# Substitutions in an antibody Fv modelled against a DUF86 protein

The starting design is an antibody Fv set against a largely helical surface of a DUF86 domain-containing protein from Caldicellulosiruptor. Every structure and binding effect described here is predicted by computation, not measured.

Target sequence: MNEKYLEIVQKINELTSTMSEAFDHIMNVQIPQLRFEDSFYLLNDIIEAFFSISSALRVVQDEFDIESLQNTGNEFQERLSELLQMYKQPEAEKLLAKYQNEIMPVYEKWQRHLLSTINRYQA

Starting design: VH: QVQLVQSGAEVKKPGESVKVSCKASGYTFTRGIMHWVRQAPGQGLEWMGWINAGIEVTQYNEKFKGRVTITADKSTSTAYMELSSLRSEDTAVYYCARGGRDHTYWGQGTTVTVSS VL: DIQMTQSPSSLSASVGDRVTITCKASQNRYALIAWYQQKPGKAPKLLISSAYNLASGVPSRFSGSGSGTDFTLTISSLQPEDFATYFCQQYGISHQTFGQGTKVEIK

Predicted complex (target, then binder):
């Protein structure tokens, strides 16, 4: 695995760790405090990170089976779209339920798939 | 560094439509929220709507009530704002702007003149 | 919808003066307030975000304050390049509103 390739993998790991911390902050701090606008903007940072990872994977797509990963990524993206629509009329209980019961399961599935895919060349 | 480059000035007649483009560079186009804002001559700023281009979710100012459509083309990193059924009071400079936590970036503006 | 009432609509001031511009929201905005500077023929330039955060490259003579519904932009010592129109903005999720502007003129 060349040096540029390992750099991209390290960046992806850093971005997913940051995304996980952001989701935790939204669910455990911001929504319970009715800070809907703060959580909306942090959610958009999460969406940015997701697409940055997708762009980085295109750089190394000949090294990874990104087609298989696209299915879990599309599911996550679809849930994010639904979540952004809910922010047009934000309600704490509905948002928290959406995050906990729908967003986090698909995010964690995508994240595990992503990390499994990129890390098999390091082992 | 983000750059937003808009299409050129337009002269239109009442009842026509205008479609203004905004090409983004310097960032992944799917990052963040793109806003459209207009400014009539000698007047203040008026928010028209936003789009998250990555997941293509939009919100519009209800004042325009279906006359405005905001779209994005990810393959060309270009956002579009289309305003239909133009009236003389739609004469304005139209801006795209990329919002963020601590900054905004603005296009250079597109002058749209609606005259009979 | 949230209305933003900006005052004064214009003012005349001398270089070195302290200038204060106020913006009142019809509802509580917490800190979702931005301030912009606009010169003739140019796009607006961000000065302050989140009511208090000085934007990158903006001189420290600019500051923002306020909470709830009442917000203030202060220029501590007016400079010749500060001759411009200033706008406040609330930037909520479902609707965004700008104040009508304050034109700052050299006396």

Binder residues are marked HC (heavy chain) or LC (light chain), and unmarked residues belong to the target. Numbering runs sequentially along each chain, not by an antibody scheme.

CDR-H2 supplies much of the interface. HC I55 lies against I47, F51, Q77, S81 and L84, HC N52 hydrogen-bonds to N44, and HC V57, T58 and Q59 follow the helix bearing L84 and K88. HC I33, HC W50 and LC I93 gather around F40. LC L32 meets E37, LC Y91 meets Y41, and HC R101 forms a salt bridge with D45.

## Step 1. HC 54 and 101

Changing HC G to L at position 54 and R to K at position 101 is likely an improvement. In CDR-H2, glycine only grazes F51 and Q77, whereas leucine rests against I47 and F51. In CDR-H3, the D45 salt bridge is lost and lysine finds no steady partner. Covering hydrophobic surface plausibly outweighs that loss, and both substitutions are carried forward.

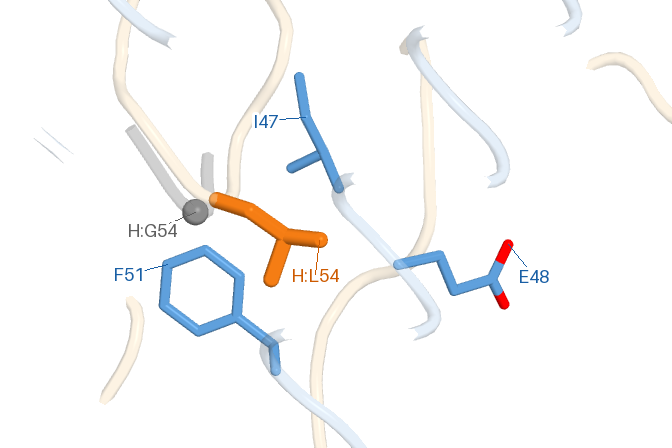
HC G to L at position 54 near I47, E48 and F51, with the old side chain gray, the new one orange and target residues blue. The close-ups each come from a single predicted structure, whose polar contacts are dashed; the text counts only contacts that most of the models share.

## Step 2. HC 59 and LC 96

HC Q to Y at position 59 with LC Q to F at position 96 produces much weaker predicted binding. HC Q59 lies along K88, while LC Q96 has no steady target contact. The variant cannot be placed reliably, so its contacts are unknown and either aromatic ring could be responsible. The step 1 design stands.

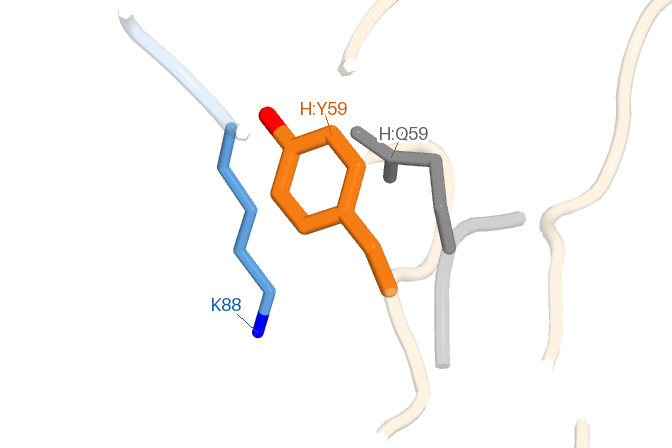
HC Q to Y at position 59, beside K88.

## Step 3. LC 52 and 93

With LC Y to T at position 52 and I to L at position 93, predicted binding goes down sharply, and no dependable pose emerges. LC Y52 makes no lasting contact, but LC I93 in CDR-L3 fits against E37, F40 and Y87. Leucine is equally hydrophobic, so if this position is the cause, shape probably matters. Neither substitution is kept.

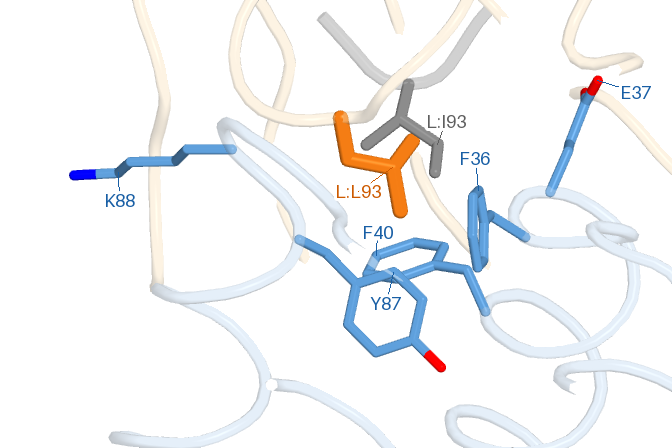
LC I to L at position 93, with F36, E37, F40, Y87 and K88.

## Step 4. HC 33 and 54

With HC I to H at position 33 and L to Y at position 54, the binder's predicted hold loosens greatly. HC I33 in CDR-H1 touches F40 and N44, and HC L54 covers I47 and F51. More polar rings may suit these patches poorly, though the new pose is too uncertain to tell. The pair is dropped.

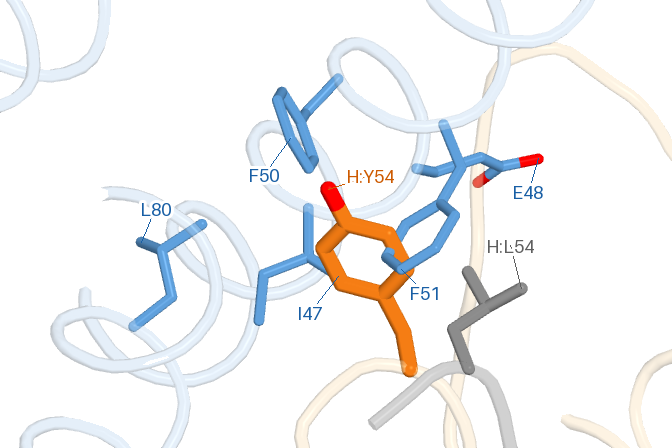
HC L to Y at position 54, overlaid on the earlier pose near I47, F51 and L80.

## Step 5. HC 52 and LC 93

The variant with HC N to I at position 52 and LC I to S at position 93, built from the best design so far, is predicted to be much the weaker binder. Isoleucine cannot make the side-chain hydrogen bond that HC N52 offers N44, and serine has little surface for F40 and Y87. Either loss could explain the lack of a settled pose. Both are discarded.

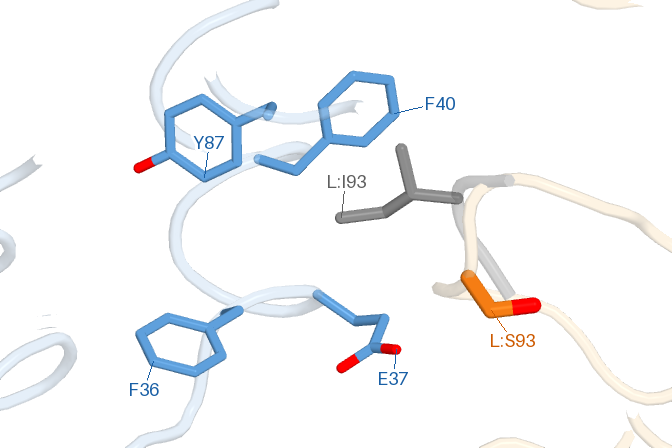
LC I to S at position 93, overlaid on the earlier pose near F36, E37, F40 and Y87.

## Step 6. LC 91 and 94

Changing LC Y to T at position 91 and S to D at position 94 is likely a large setback. Threonine removes the ring that meets Y41, and aspartate adds charge where serine brushes K88. Extra negative charge may be unwelcome against this acid-rich face, but no trustworthy pose is available to check. Neither is retained.

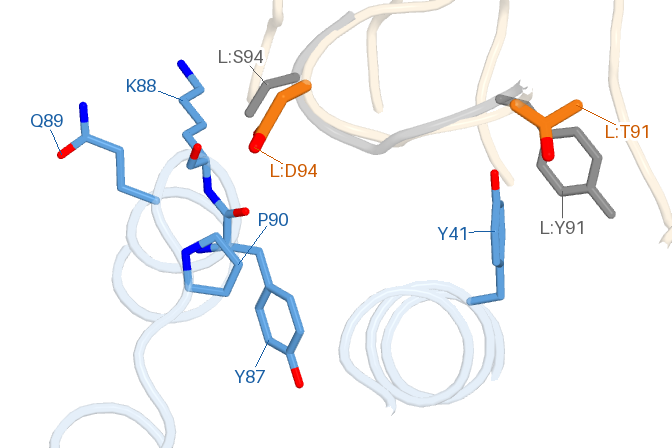
LC Y to T at position 91 and S to D at position 94, overlaid on the earlier pose near Y41, Y87 and K88.

## Step 7. HC 33 and 55

HC I to L at position 33 with I to T at position 55 produces far weaker predicted binding and an unresolved pose. The first reshapes the contact with F40 and N44. The second puts a smaller, polar side chain among I47, F51 and L84, probably covering them less well. The step 1 design remains in place.

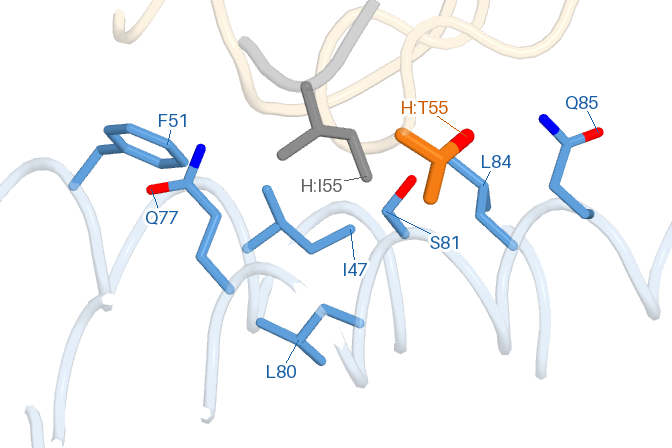
HC I to T at position 55, overlaid on the earlier pose near I47, F51, Q77 and L84.

## Step 8. HC 31 and LC 29

With HC R to S at position 31 and LC R to T at position 29, predicted binding falls steeply. HC R31 forms a salt bridge with E48, and LC R29 lightly touches E37. Removing two positive charges beside glutamates plausibly costs attraction, although the variant's placement is uncertain. Both arginines stay.

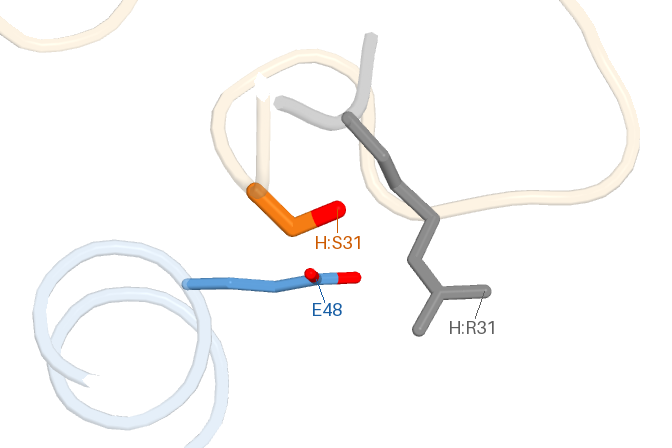
HC R to S at position 31, overlaid on the earlier pose beside E48.

## Step 9. HC 31, HC 33 and LC 92

With HC R to K at position 31, HC I to Y at position 33 and LC G to L at position 92, the modelled hold loosens greatly. Lysine preserves the charge near E48, but the others add bulk beside F40 and E37. Crowding is possible, though unconfirmed without a credible pose. All three are dropped.

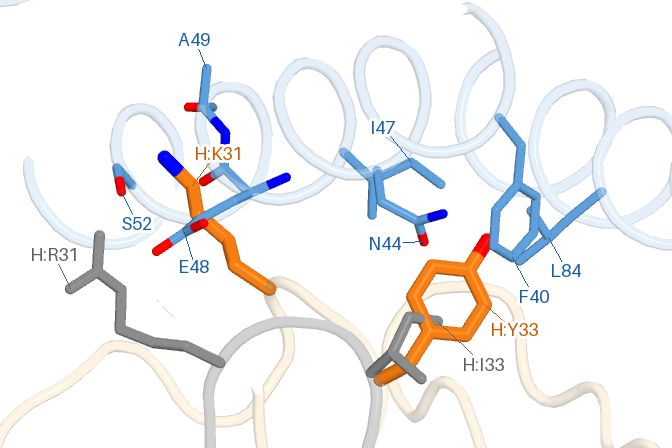
HC R to K at position 31 and I to Y at position 33, overlaid on the earlier pose near F40, N44 and E48.

## Step 10. HC 33, 55 and 57

The variant with HC I to S at position 33, I to A at position 55 and V to I at position 57 is predicted to bind far more weakly than the best design so far, with no reliable placement. Two hydrophobic contacts shrink, while the residue facing S81, L84 and Q85 grows slightly. Lost packing is a reasonable inference, and the variant is set aside.

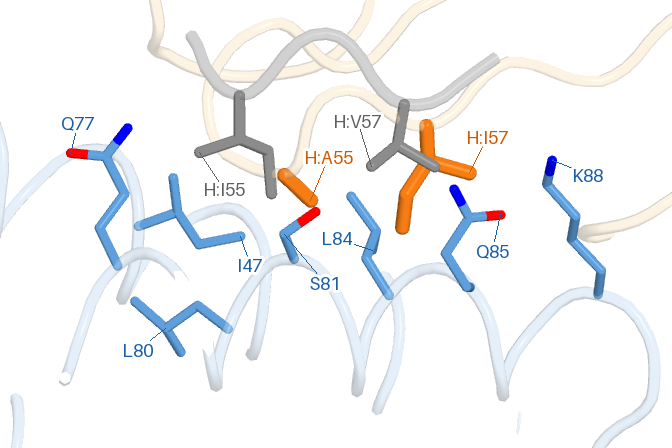
HC I to A at position 55 and V to I at position 57, overlaid on the earlier pose near I47, S81, L84 and Q85.

## Step 11. HC 55 and LC 92

Changing HC I to Y at position 55 and LC G to Y at position 92 is likely a major setback. One ring must fit the site between I47 and L84, and the other replaces a glycine skimming E37. Either may be too large, but the pose is indeterminate. Neither is kept.

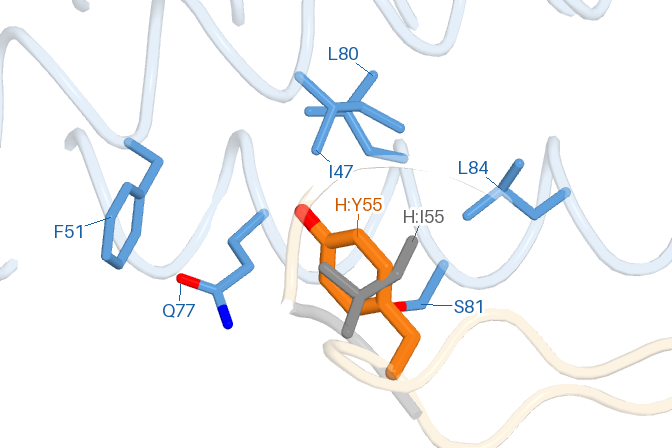
HC I to Y at position 55, with I47, F51, Q77, L80, S81 and L84.

## Step 12. HC 103 and LC 32

HC H to R at position 103 with LC L to Y at position 32 produces tighter predicted binding. In CDR-L1, tyrosine keeps leucine's contact with E37 and extends to D38, its polar-tipped ring plausibly suiting this acidic edge. HC 103 has no steady contact before or after, though its added charge could help at a distance. This becomes the best design so far.

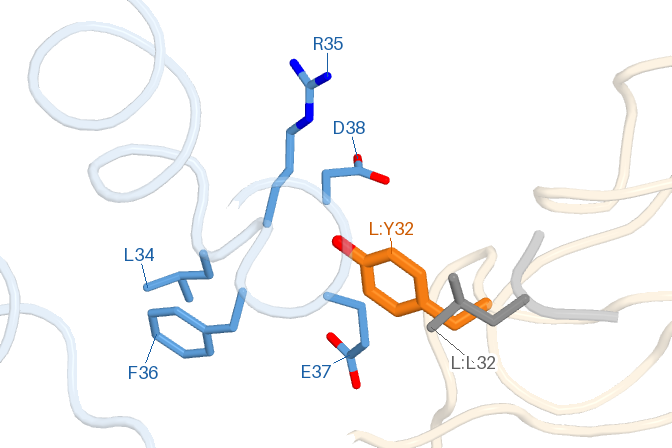
LC L to Y at position 32, with R35, F36, E37 and D38.

## Step 13. HC 31 and 33

With HC R to K at position 31 and I to N at position 33, predicted binding drops sharply and the pose is again doubtful. Lysine shortens the reach toward E48, and asparagine puts an amide against F40. Every variant replacing HC I33 fares badly, though each also carries another substitution. The step 12 design stands.

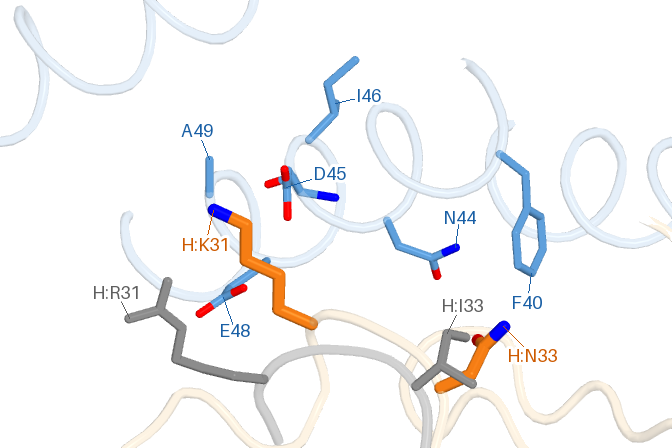
HC R to K at position 31 and I to N at position 33, overlaid on the earlier pose near F40, N44 and E48.

## Step 14. HC 100 and LC 91

With HC G to K at position 100 and LC Y to K at position 91, the predicted hold tightens. In CDR-H3, a position without steady contacts now forms salt bridges with both D45 and E48. LC K91 only skims E37 and Y41, giving up the tyrosine's packing, and LC S94 loses a hydrogen bond to the K88 backbone. The new charge pairing probably outweighs these losses, and both lysines are carried forward.

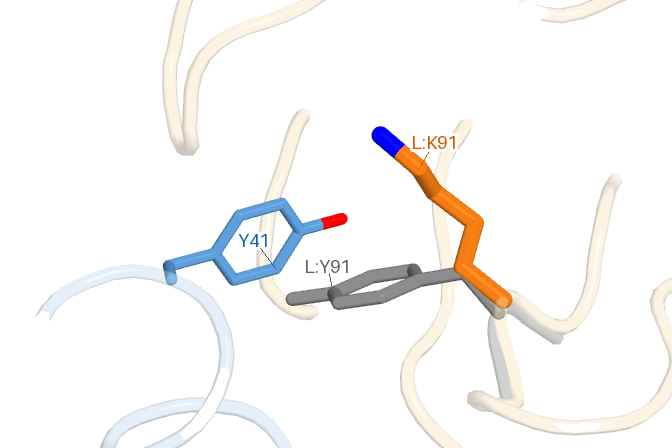
LC Y to K at position 91, beside Y41.

## Step 15. HC 32 and 55

The variant with HC G to K at position 32 and I to L at position 55 is predicted to be a weaker binder than the best design so far. Where glycine grazes E48, HC K32 forms a salt bridge, but HC K100 loses its own, suggesting competition for one carboxylate. HC L55 keeps I47, F51 and Q77 while trading S81 and L84 for L80. Although LC Y32 gains a hydrogen bond to D38, the variant is not kept.

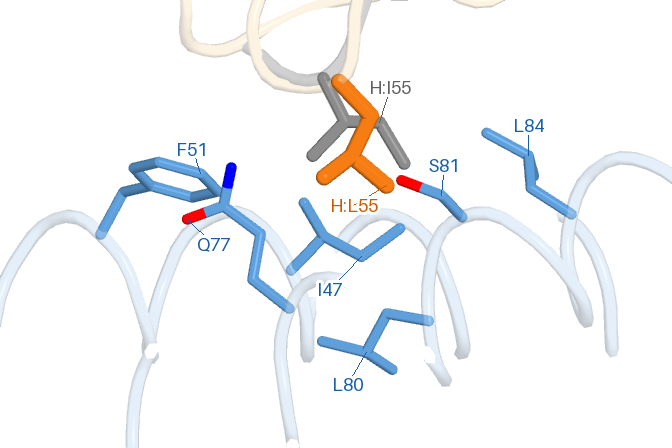
HC I to L at position 55, with I47, F51, Q77, L80, S81 and L84.

## Step 16. HC 100 and LC 91

Changing HC K to R at position 100 and LC K to E at position 91 is likely a large setback. Arginine pairs with D45 but not E48. Glutamate loses the light contacts with E37 and Y41 and may be repelled by nearby acids. Both lysines stay.

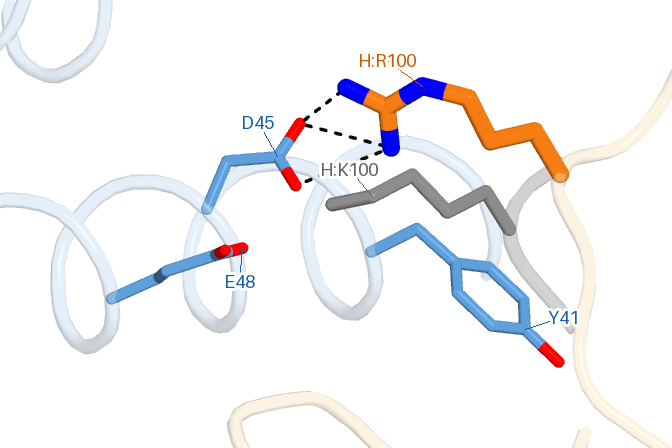
HC K to R at position 100, with Y41, D45 and E48.

## Step 17. HC 55, HC 58 and LC 31

HC I to L at position 55, HC T to I at position 58 and LC A to S at position 31 together produce tighter predicted binding. HC L55 gains L80 and loses L84, this time keeping S81, and LC Y32 again gains its hydrogen bond to D38. HC I58 preserves the backbone hydrogen bond to K88, and LC 31 remains without steady contact. No single substitution can be credited, but the result suggests that HC K32, more than the leucine, was the difficulty in step 15. All three are kept.

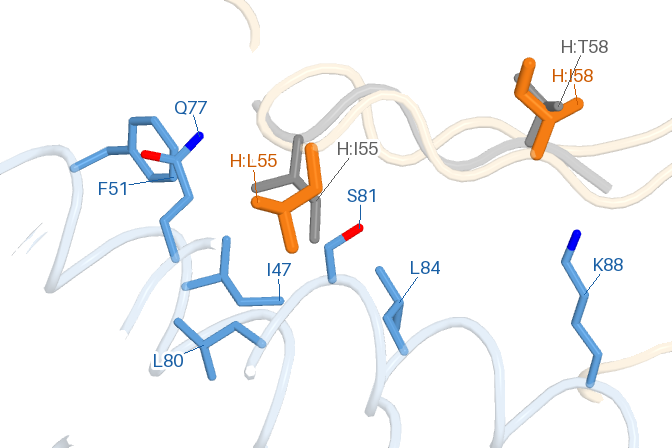
HC I to L at position 55 and T to I at position 58, with I47, F51, L80, S81, L84 and K88.

## The resulting design and the target's preferences

The step 17 design is the best overall, with a confidently modelled interface and far better predicted binding than the start. It combines the substitutions of steps 1, 12, 14 and 17.

Final design: VH: QVQLVQSGAEVKKPGESVKVSCKASGYTFTRGIMHWVRQAPGQGLEWMGWINALLEVIQYNEKFKGRVTITADKSTSTAYMELSSLRSEDTAVYYCARGKKDRTYWGQGTTVTVSS VL: DIQMTQSPSSLSASVGDRVTITCKASQNRYSYIAWYQQKPGKAPKLLISSAYNLASGVPSRFSGSGSGTDFTLTISSLQPEDFATYFCQQKGISHQTFGQGTKVEIK

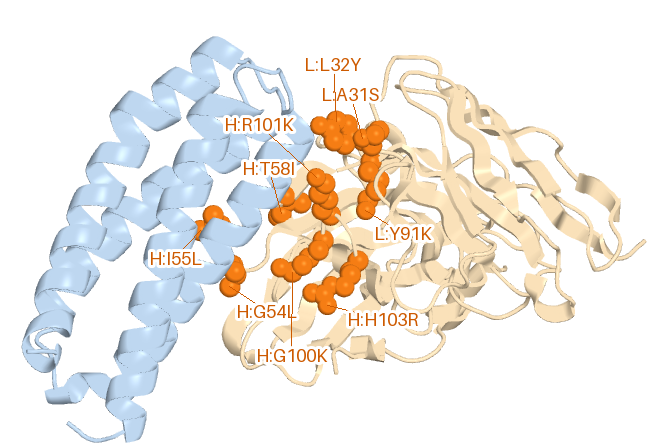
The whole final complex, with the target pale blue, the binder pale orange and side chains that differ from the start as orange spheres.

The predictions favor medium-sized aliphatic side chains on the hydrophobic patches: leucine at HC 54 and leucine or isoleucine at HC 55 over I47 and F51, and isoleucine at HC 33 and LC 93 beside HC W50 around F40. The best models also keep HC N52 bonded to N44 and the HC 58 backbone bonded to K88.

Along the acidic stretch, they favor well-spaced positive charges and a hydrogen-bond donor. In the final model, HC K100 pairs with D45 and E48, HC K101 with D38 and LC R29 with E37, while HC R31 lies against E48 and LC Y32 bonds to D38.

The predictions disfavor shrinking the aliphatic contacts at HC 33, 54 and 55 or swapping them for rings, enlarging LC G92, adding acids to CDR-L3, removing the arginines beside E37 and E48, and crowding another lysine onto E48. Because substitutions always come in groups here, each of these preferences remains an inference.